Scientist: A phenylalanine on one helix of our target, a bacterial peroxidase, sits amid the site covered by this 93-residue minibinder.

The target sequence is: MALCNFAEKLTLKPGEITQLDYKELQKNNFDDKAISEIVQVISYFNYINRVADGLGLEPEEFIDEKGYKK

The starting binder is: SLSLREARAFLEDDLERLESGGRLIERVDWDSDEPEEGGISPSAILILAAVTARLNGRPERPPTPEAIERAHARVRRALEELIDRLDREIAAQ

Predicted structure:
């Protein structure tokens, strides 16, 4: 679950990311290109989520099309 | 404190960051689960979307690719509307 652990840390405690976190991803077979993409994708989703929160945009309401929910 | 022009410049930077991230998602083949050119798989991208949403207090279910695109468009529109508002305020000075 290295990917999810890294995403959680980068999201909640970005200032605590160290080279050990990077090496943990490498141990799970992510090369430098994949790690760069992982960082950028996590940052992109966090950006979208946080801008939406900061501007008071309502969550996308129980979308459906079979995405349901609600 | 930021002047109106400085605030506008930050919003333009925000739009550029949004579009740069959107290009990462734009080229994903959602009908395949194979990593693109050594990157991460489409399933991994959806997992990251779900994890980040959960950590930001949003619904934790993995979004559909279409939901990702709609979220992108909503944020872009909101930023563009803020820029338009700032432009009108700057012009009124």
């Amino acid at each position: 679950m290295a990917l999810c652990n890294f995403a959680e840390k980068l999201t909640l405690k970005p200032g605590e990311i160290t080279q050990l976190d990077y090496k943990e991803l490498q141990k799970n077979n992510f090369d430098d290109k994949a790690i760069s993409e992982i960082v950028q994708v996590i940052s992109y989703f966090n950006y979208i989520n946080r801008v939406a929160d900061g501007l008071g945009l309502e969550p996308e309401e129980f979308i459906d099309e079979k995405g349901y929910k609600k | 404190s930021l002047s109106l022009r400085e605030a506008r410049a930050f919003l333009e930077d925000d739009l550029e960051r949004l579009e740069s991230g959107g290009r990462l998602i734009e080229r994903v083949d959602w009908d395949s689960d194979e990593p693109e050119e050594g990157g991460i798989s489409p399933s991994a991208i959806l997992i990251l979307a779900a994890v980040t949403a959960r950590l930001n207090g949003r619904p934790e279910r993995p979004p559909t690719p279409e939901a990702i695109e709609r979220a992108h468009a909503r944020v872009r529109r909101a930023l563009e509307e803020l820029i338009d508002r700032l432009d009108r305020e700057i012009a009124a000075q």

What surrounds that residue?

Colleague: Target F45 lies in a hydrophobic stretch with V41, Y44, Y47 and I48, bordered by polar N46, N49, R50 and D53. All structures and effects here are predicted, and none rests on a binding measurement. Each design is compared with the baseline, the best one so far.

Scientist: What do L48->M and T52->N do in the binder's second helix?

Colleague: Together they are predicted to be strongly deleterious. In the baseline, L48 rests against target L3, V41 and I42, and T52 against I42, F45 and N46. The mutant has no reliable placement. Both branched side chains may be shaped for this surface, but their effects cannot be separated.

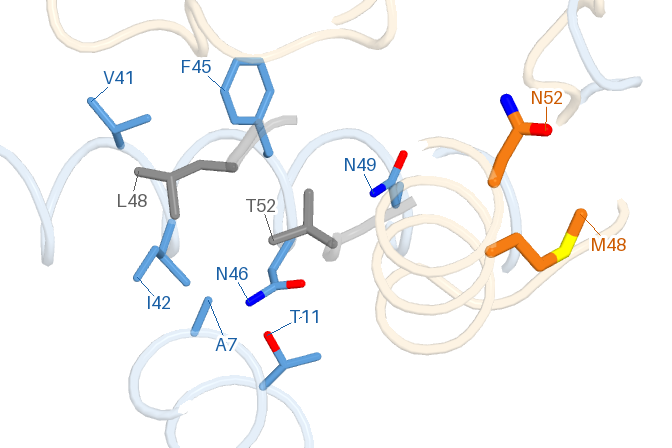
L48->M and T52->N are overlaid on the baseline pose, with old side chains gray, new ones orange, and target residues, including I42 and F45, blue. Only one of the repeated predictions is pictured each time, with dashes for its possible hydrogen bonds; the text goes by what most predictions agree on, which may be fewer bonds.

Scientist: And L18->D, in the first helix?

Colleague: That is predicted to be deleterious. Leucine covers target Y47 and I48, whereas aspartate finds no lasting contact, and binder D14 loses its backbone hydrogen bond with Y47. A short, charged side chain probably suits this hydrophobic patch poorly.

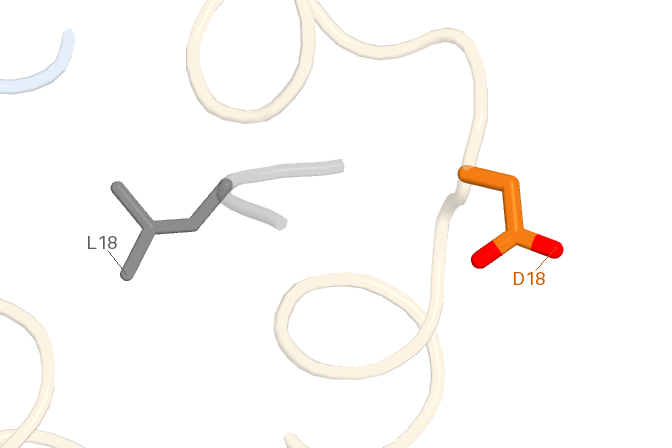
L18->D is shown with the old binder overlaid on the new pose.

Scientist: What about A44->M, in the second helix?

Colleague: The prediction is neutral. Alanine only grazes target L3, while methionine lies against L3 and F30. The added contact brings no evident gain, so alanine stays.

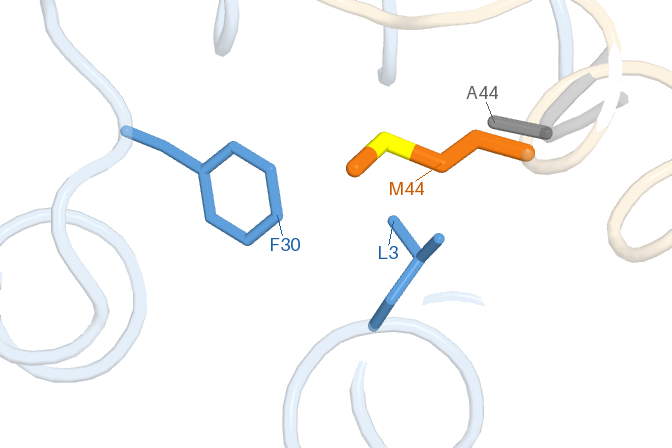
A44->M is shown with target L3 and F30.

Scientist: Suppose the third helix takes A67->S and R70->A.

Colleague: The pair is predicted to be beneficial and joins the baseline. Position 67 just brushes target E60 either way, while position 70 trades a salt bridge with E60 for simple packing. These contacts don't explain the gain, and neither mutation can be credited alone.

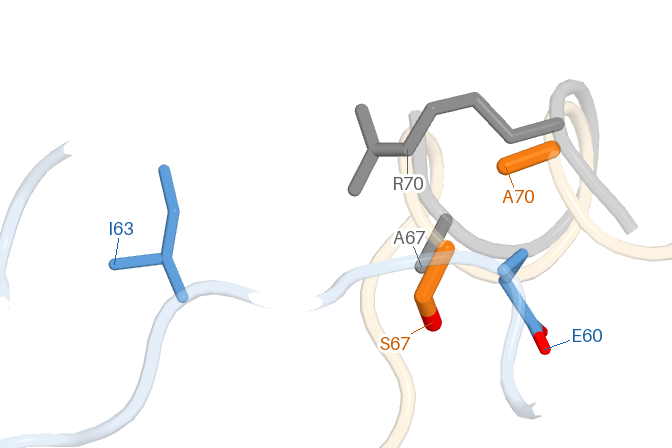
A67->S and R70->A appear with target E60 and I63.

Scientist: How does E36->P fare, in the loop before the second helix?

Colleague: It is predicted to be beneficial, and is carried forward. The binder's glutamate sits near target E37, another negative charge. Proline makes no persistent contact, and binder E37 loses a backbone hydrogen bond with target K33. Relief of repulsion, or a stiffer loop, may outweigh that loss.

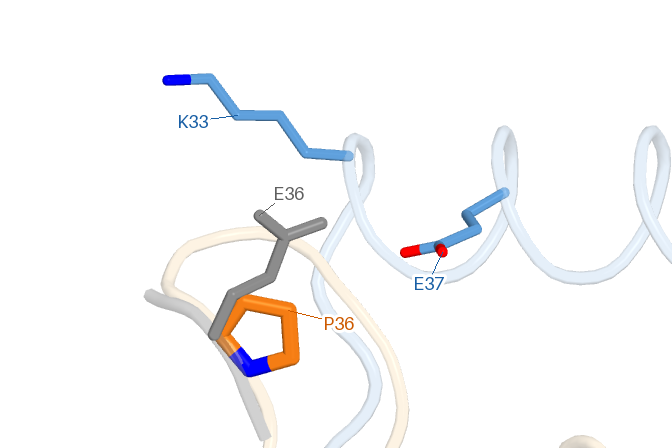
E36->P is shown with target K33 and E37.

Scientist: What happens with R74->V, in the third helix?

Colleague: A deleterious effect is predicted. Arginine lies along target L57 and E60; valine meets F62 instead. Further along the helix, binder A78 and L82 lose hold of target L57 and L55, suggesting that this end of the interface loosens.

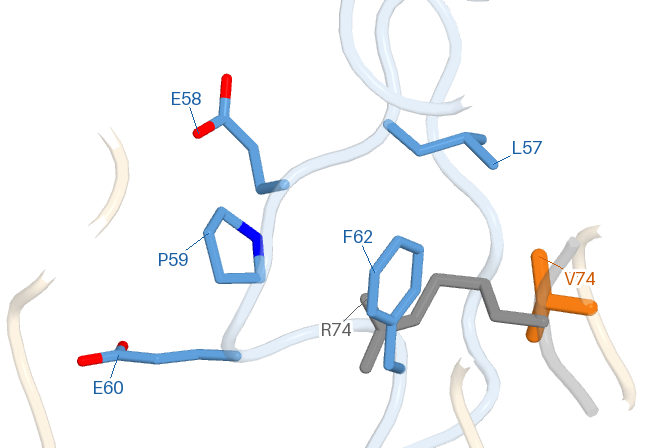
R74->V appears with target L57, E60 and F62.

Scientist: And an aromatic ring there, R74->F?

Colleague: This too is predicted to be deleterious. Phenylalanine keeps contact with target L57 but not E60, and binder A78 again parts from L57. Arginine's long, flexible chain and positive tip may suit this partly acidic loop better than either hydrophobic replacement.

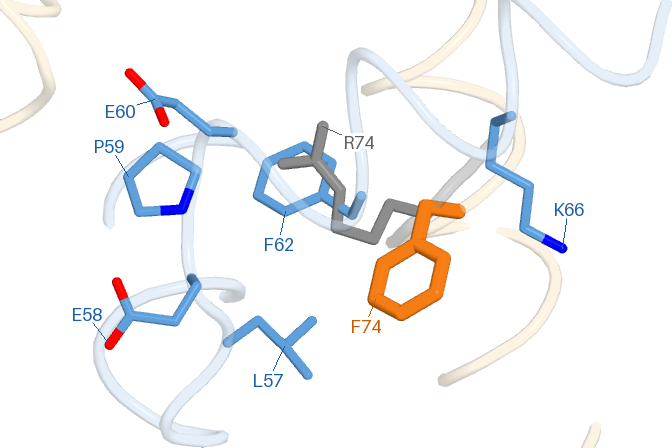
R74->F is shown with target L57, E58, P59 and E60.

Scientist: What does D14->E do in the first helix?

Colleague: It is predicted to be neutral. Glutamate retains the backbone hydrogen bond with target Y47 and adds further hydrogen bonding and packing there. Ordering a longer side chain may offset those gains. The baseline keeps aspartate.

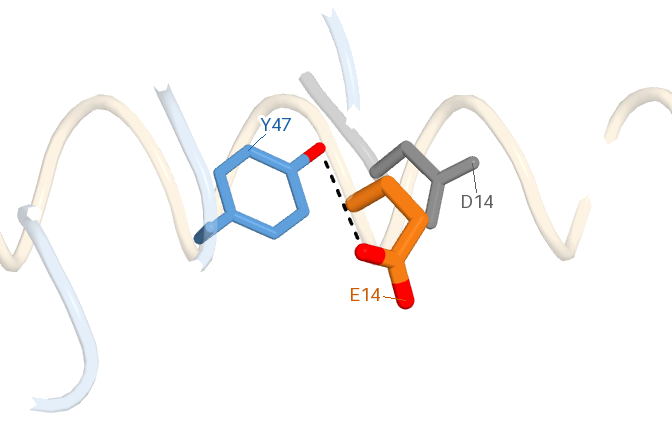
D14->E is shown beside target Y47.

Scientist: And R61->H, in the loop after the second helix?

Colleague: Again the predicted effect is neutral, so it isn't kept. Arginine scarcely reaches target E61 and histidine has no settled partner, so little changes at the interface.

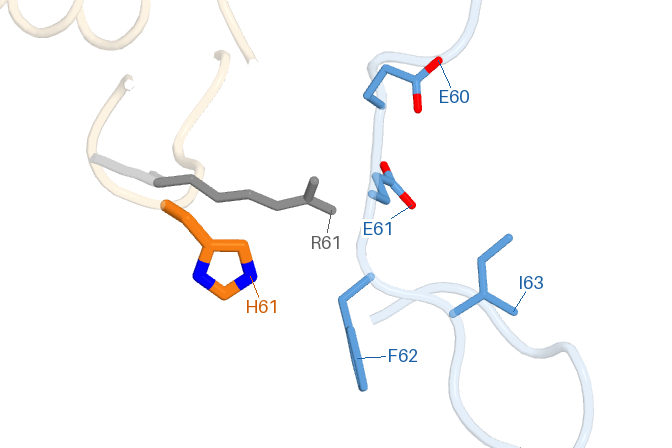
R61->H appears with target E60, E61, F62 and I63.

Scientist: How about I68->T, in the third helix?

Colleague: That mutation is predicted to be deleterious. Both side chains touch target F45, but threonine is smaller and more polar, and probably covers the ring less well. Binder L48 also loses its contact with F45.

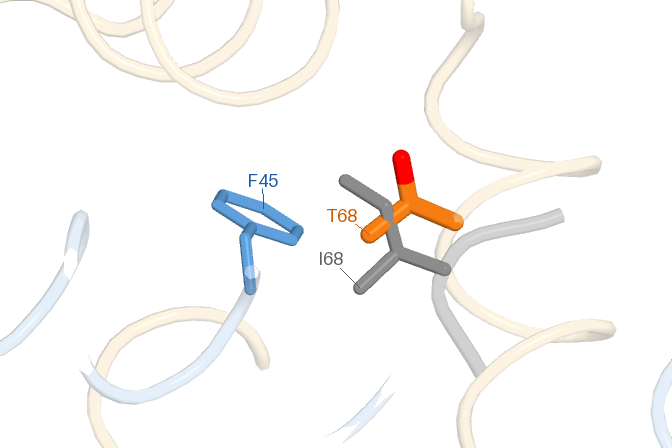
I68->T is shown beside target F45.

Scientist: Take N56->D in the second helix with V75->I in the third.

Colleague: That design is predicted to be strongly deleterious. In the baseline, N56 hydrogen-bonds to target N46 and R50, while V75 fits against target I48 and V51. No convincing bound arrangement emerges for the mutant. Aspartate lacks the amide's hydrogen-bond donor, and isoleucine adds bulk; either could be responsible.

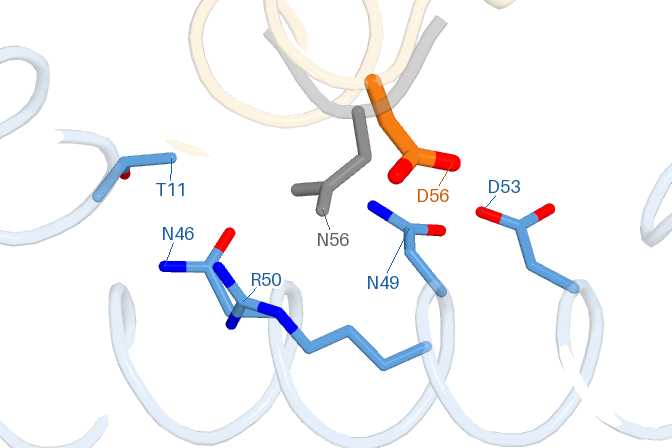
N56->D appears with target N46, N49, R50 and D53.

Scientist: What about D14->V together with the loop mutation R58->E?

Colleague: The predicted effect is severely deleterious, leaving the binder's position uncertain. Beforehand, D14 has its backbone hydrogen bond with target Y47, and R58 leans on target N49 and forms a salt bridge with D53. Glutamate could repel D53, though valine's contribution is unknown.

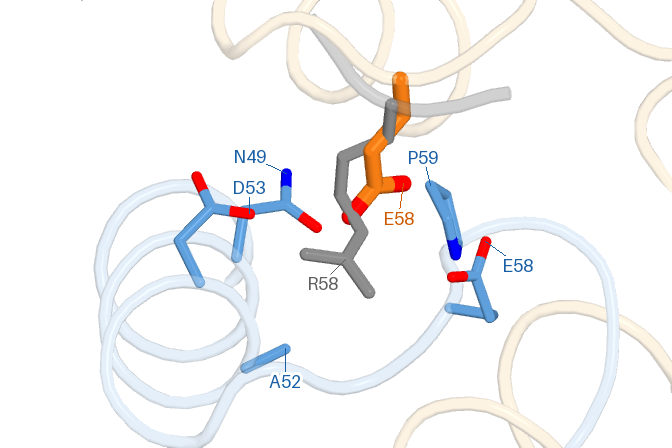
R58->E is shown with target N49, A52 and D53.

Scientist: And G39->I, in the loop before the second helix, with L79->W in the third?

Colleague: They are predicted to be strongly deleterious. G39 only skims target A34 and E37, as L79 does target Y47 and V51, yet the mutant yields no dependable complex. Larger side chains might crowd the interface or disturb the binder's fold, and the loop may need glycine's flexibility.

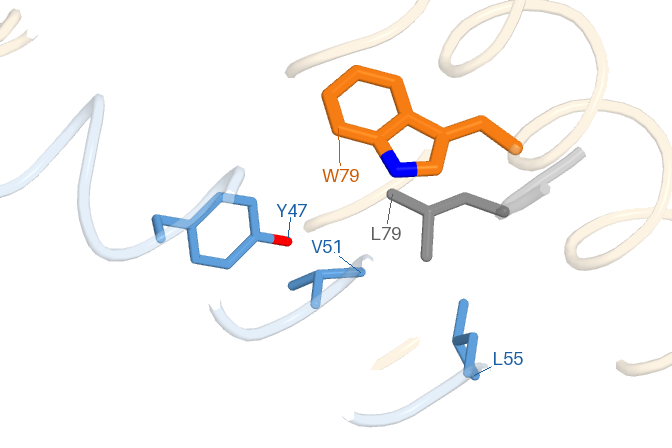
L79->W is overlaid on the baseline pose with target Y47, V51 and L55.

Scientist: What of A49->F in the second helix, with R61->I in the following loop?

Colleague: This combination is predicted to be beneficial and becomes the baseline. Like alanine, F49 contacts target F45, but it offers a broad aromatic surface. I61 settles against target F62, where arginine only grazed E61. Binder L24 and I25 also pick up target V41 and F45 respectively, while binder L18 loses target I48. Better hydrophobic coverage is a plausible cause, though neither mutation is isolated.

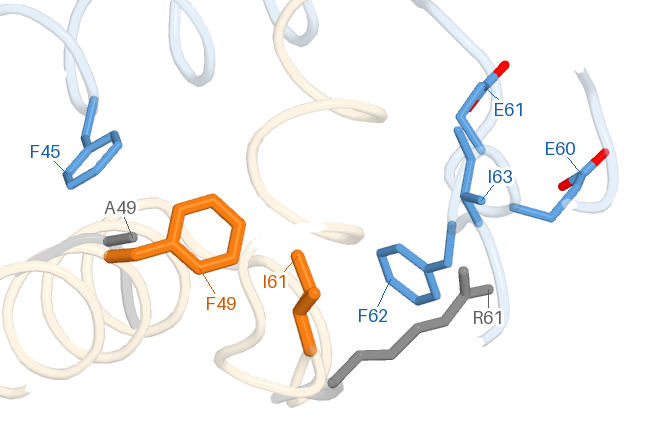
A49->F and R61->I appear with target F45, E61 and F62.

Scientist: What follows from L48->A, in the second helix?

Colleague: It is predicted to be deleterious. Leucine spans target L3, V41, I42 and F45, whereas alanine reaches only F45. Binder I25 also slips off target Y44 and F45. Leucine's bulk seems to fill this hollow and support the packing around it.

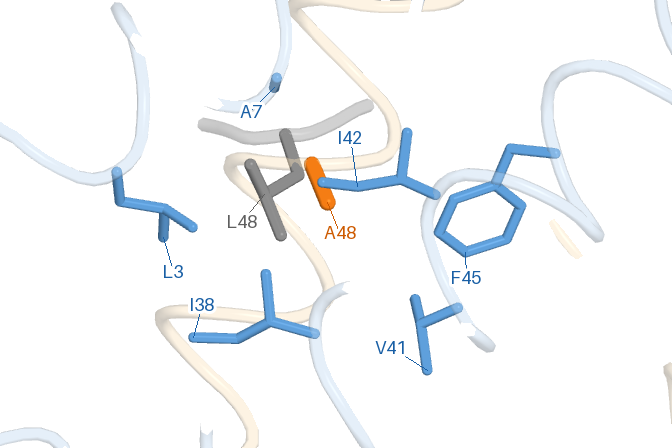
L48->A is shown with target L3, V41, I42 and F45.

Scientist: And H72->K, in the third helix?

Colleague: The prediction is deleterious. Histidine hydrogen-bonds to target Y44, while lysine merely brushes Y44 and I48. The rigid ring probably places its nitrogen more precisely, and a new backbone hydrogen bond between binder L18 and Y44 apparently fails to compensate.

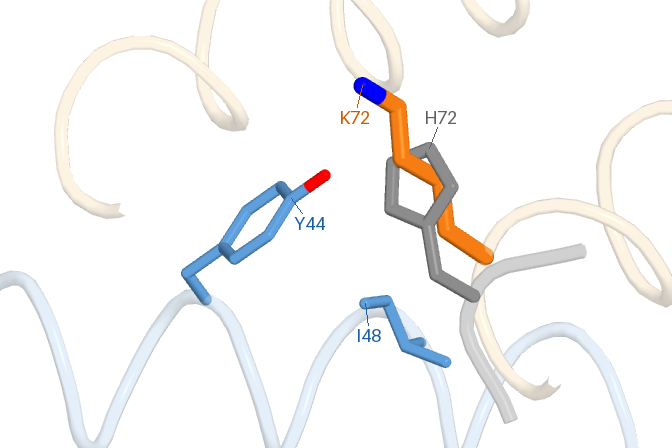
H72->K appears with target Y44 and I48.

Scientist: Which design is best overall?

Colleague: The one carrying E36->P, A49->F, R61->I, A67->S and R70->A, a set predicted to be strongly beneficial relative to the start, with a confidently modelled interface.

Its sequence is: SLSLREARAFLEDDLERLESGGRLIERVDWDSDEPPEGGISPSAILILFAVTARLNGRPEIPPTPESIEAAHARVRRALEELIDRLDREIAAQ

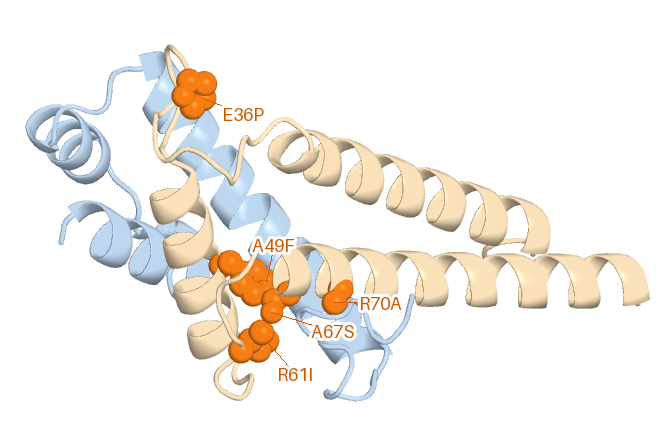
The whole final complex shows the target in pale blue and the binder in pale orange, with side chains that differ from the start as orange spheres.

Scientist: So what does this target want from a binder?

Colleague: The predictions favor hydrophobic cover over target F45 and its neighbors, supplied by binder L48, I68 and L18, with F49 and I61 favored as a pair. Around that, they favor specific polar partners: binder H72 for target Y44, and the long, positive R74 along the target loop from L57 to E60. Binder N56, facing target N46 and R50, and binder R58, facing target D53, also look worth keeping, though that evidence comes from paired mutations.

They disfavor shrinking the central hydrophobic side chains or making them polar, placing acids near target E37 and possibly D53, and enlarging binder positions 39 and 79 together. Extra contact at the rim, as at binder positions 14 and 44, need not improve predicted binding.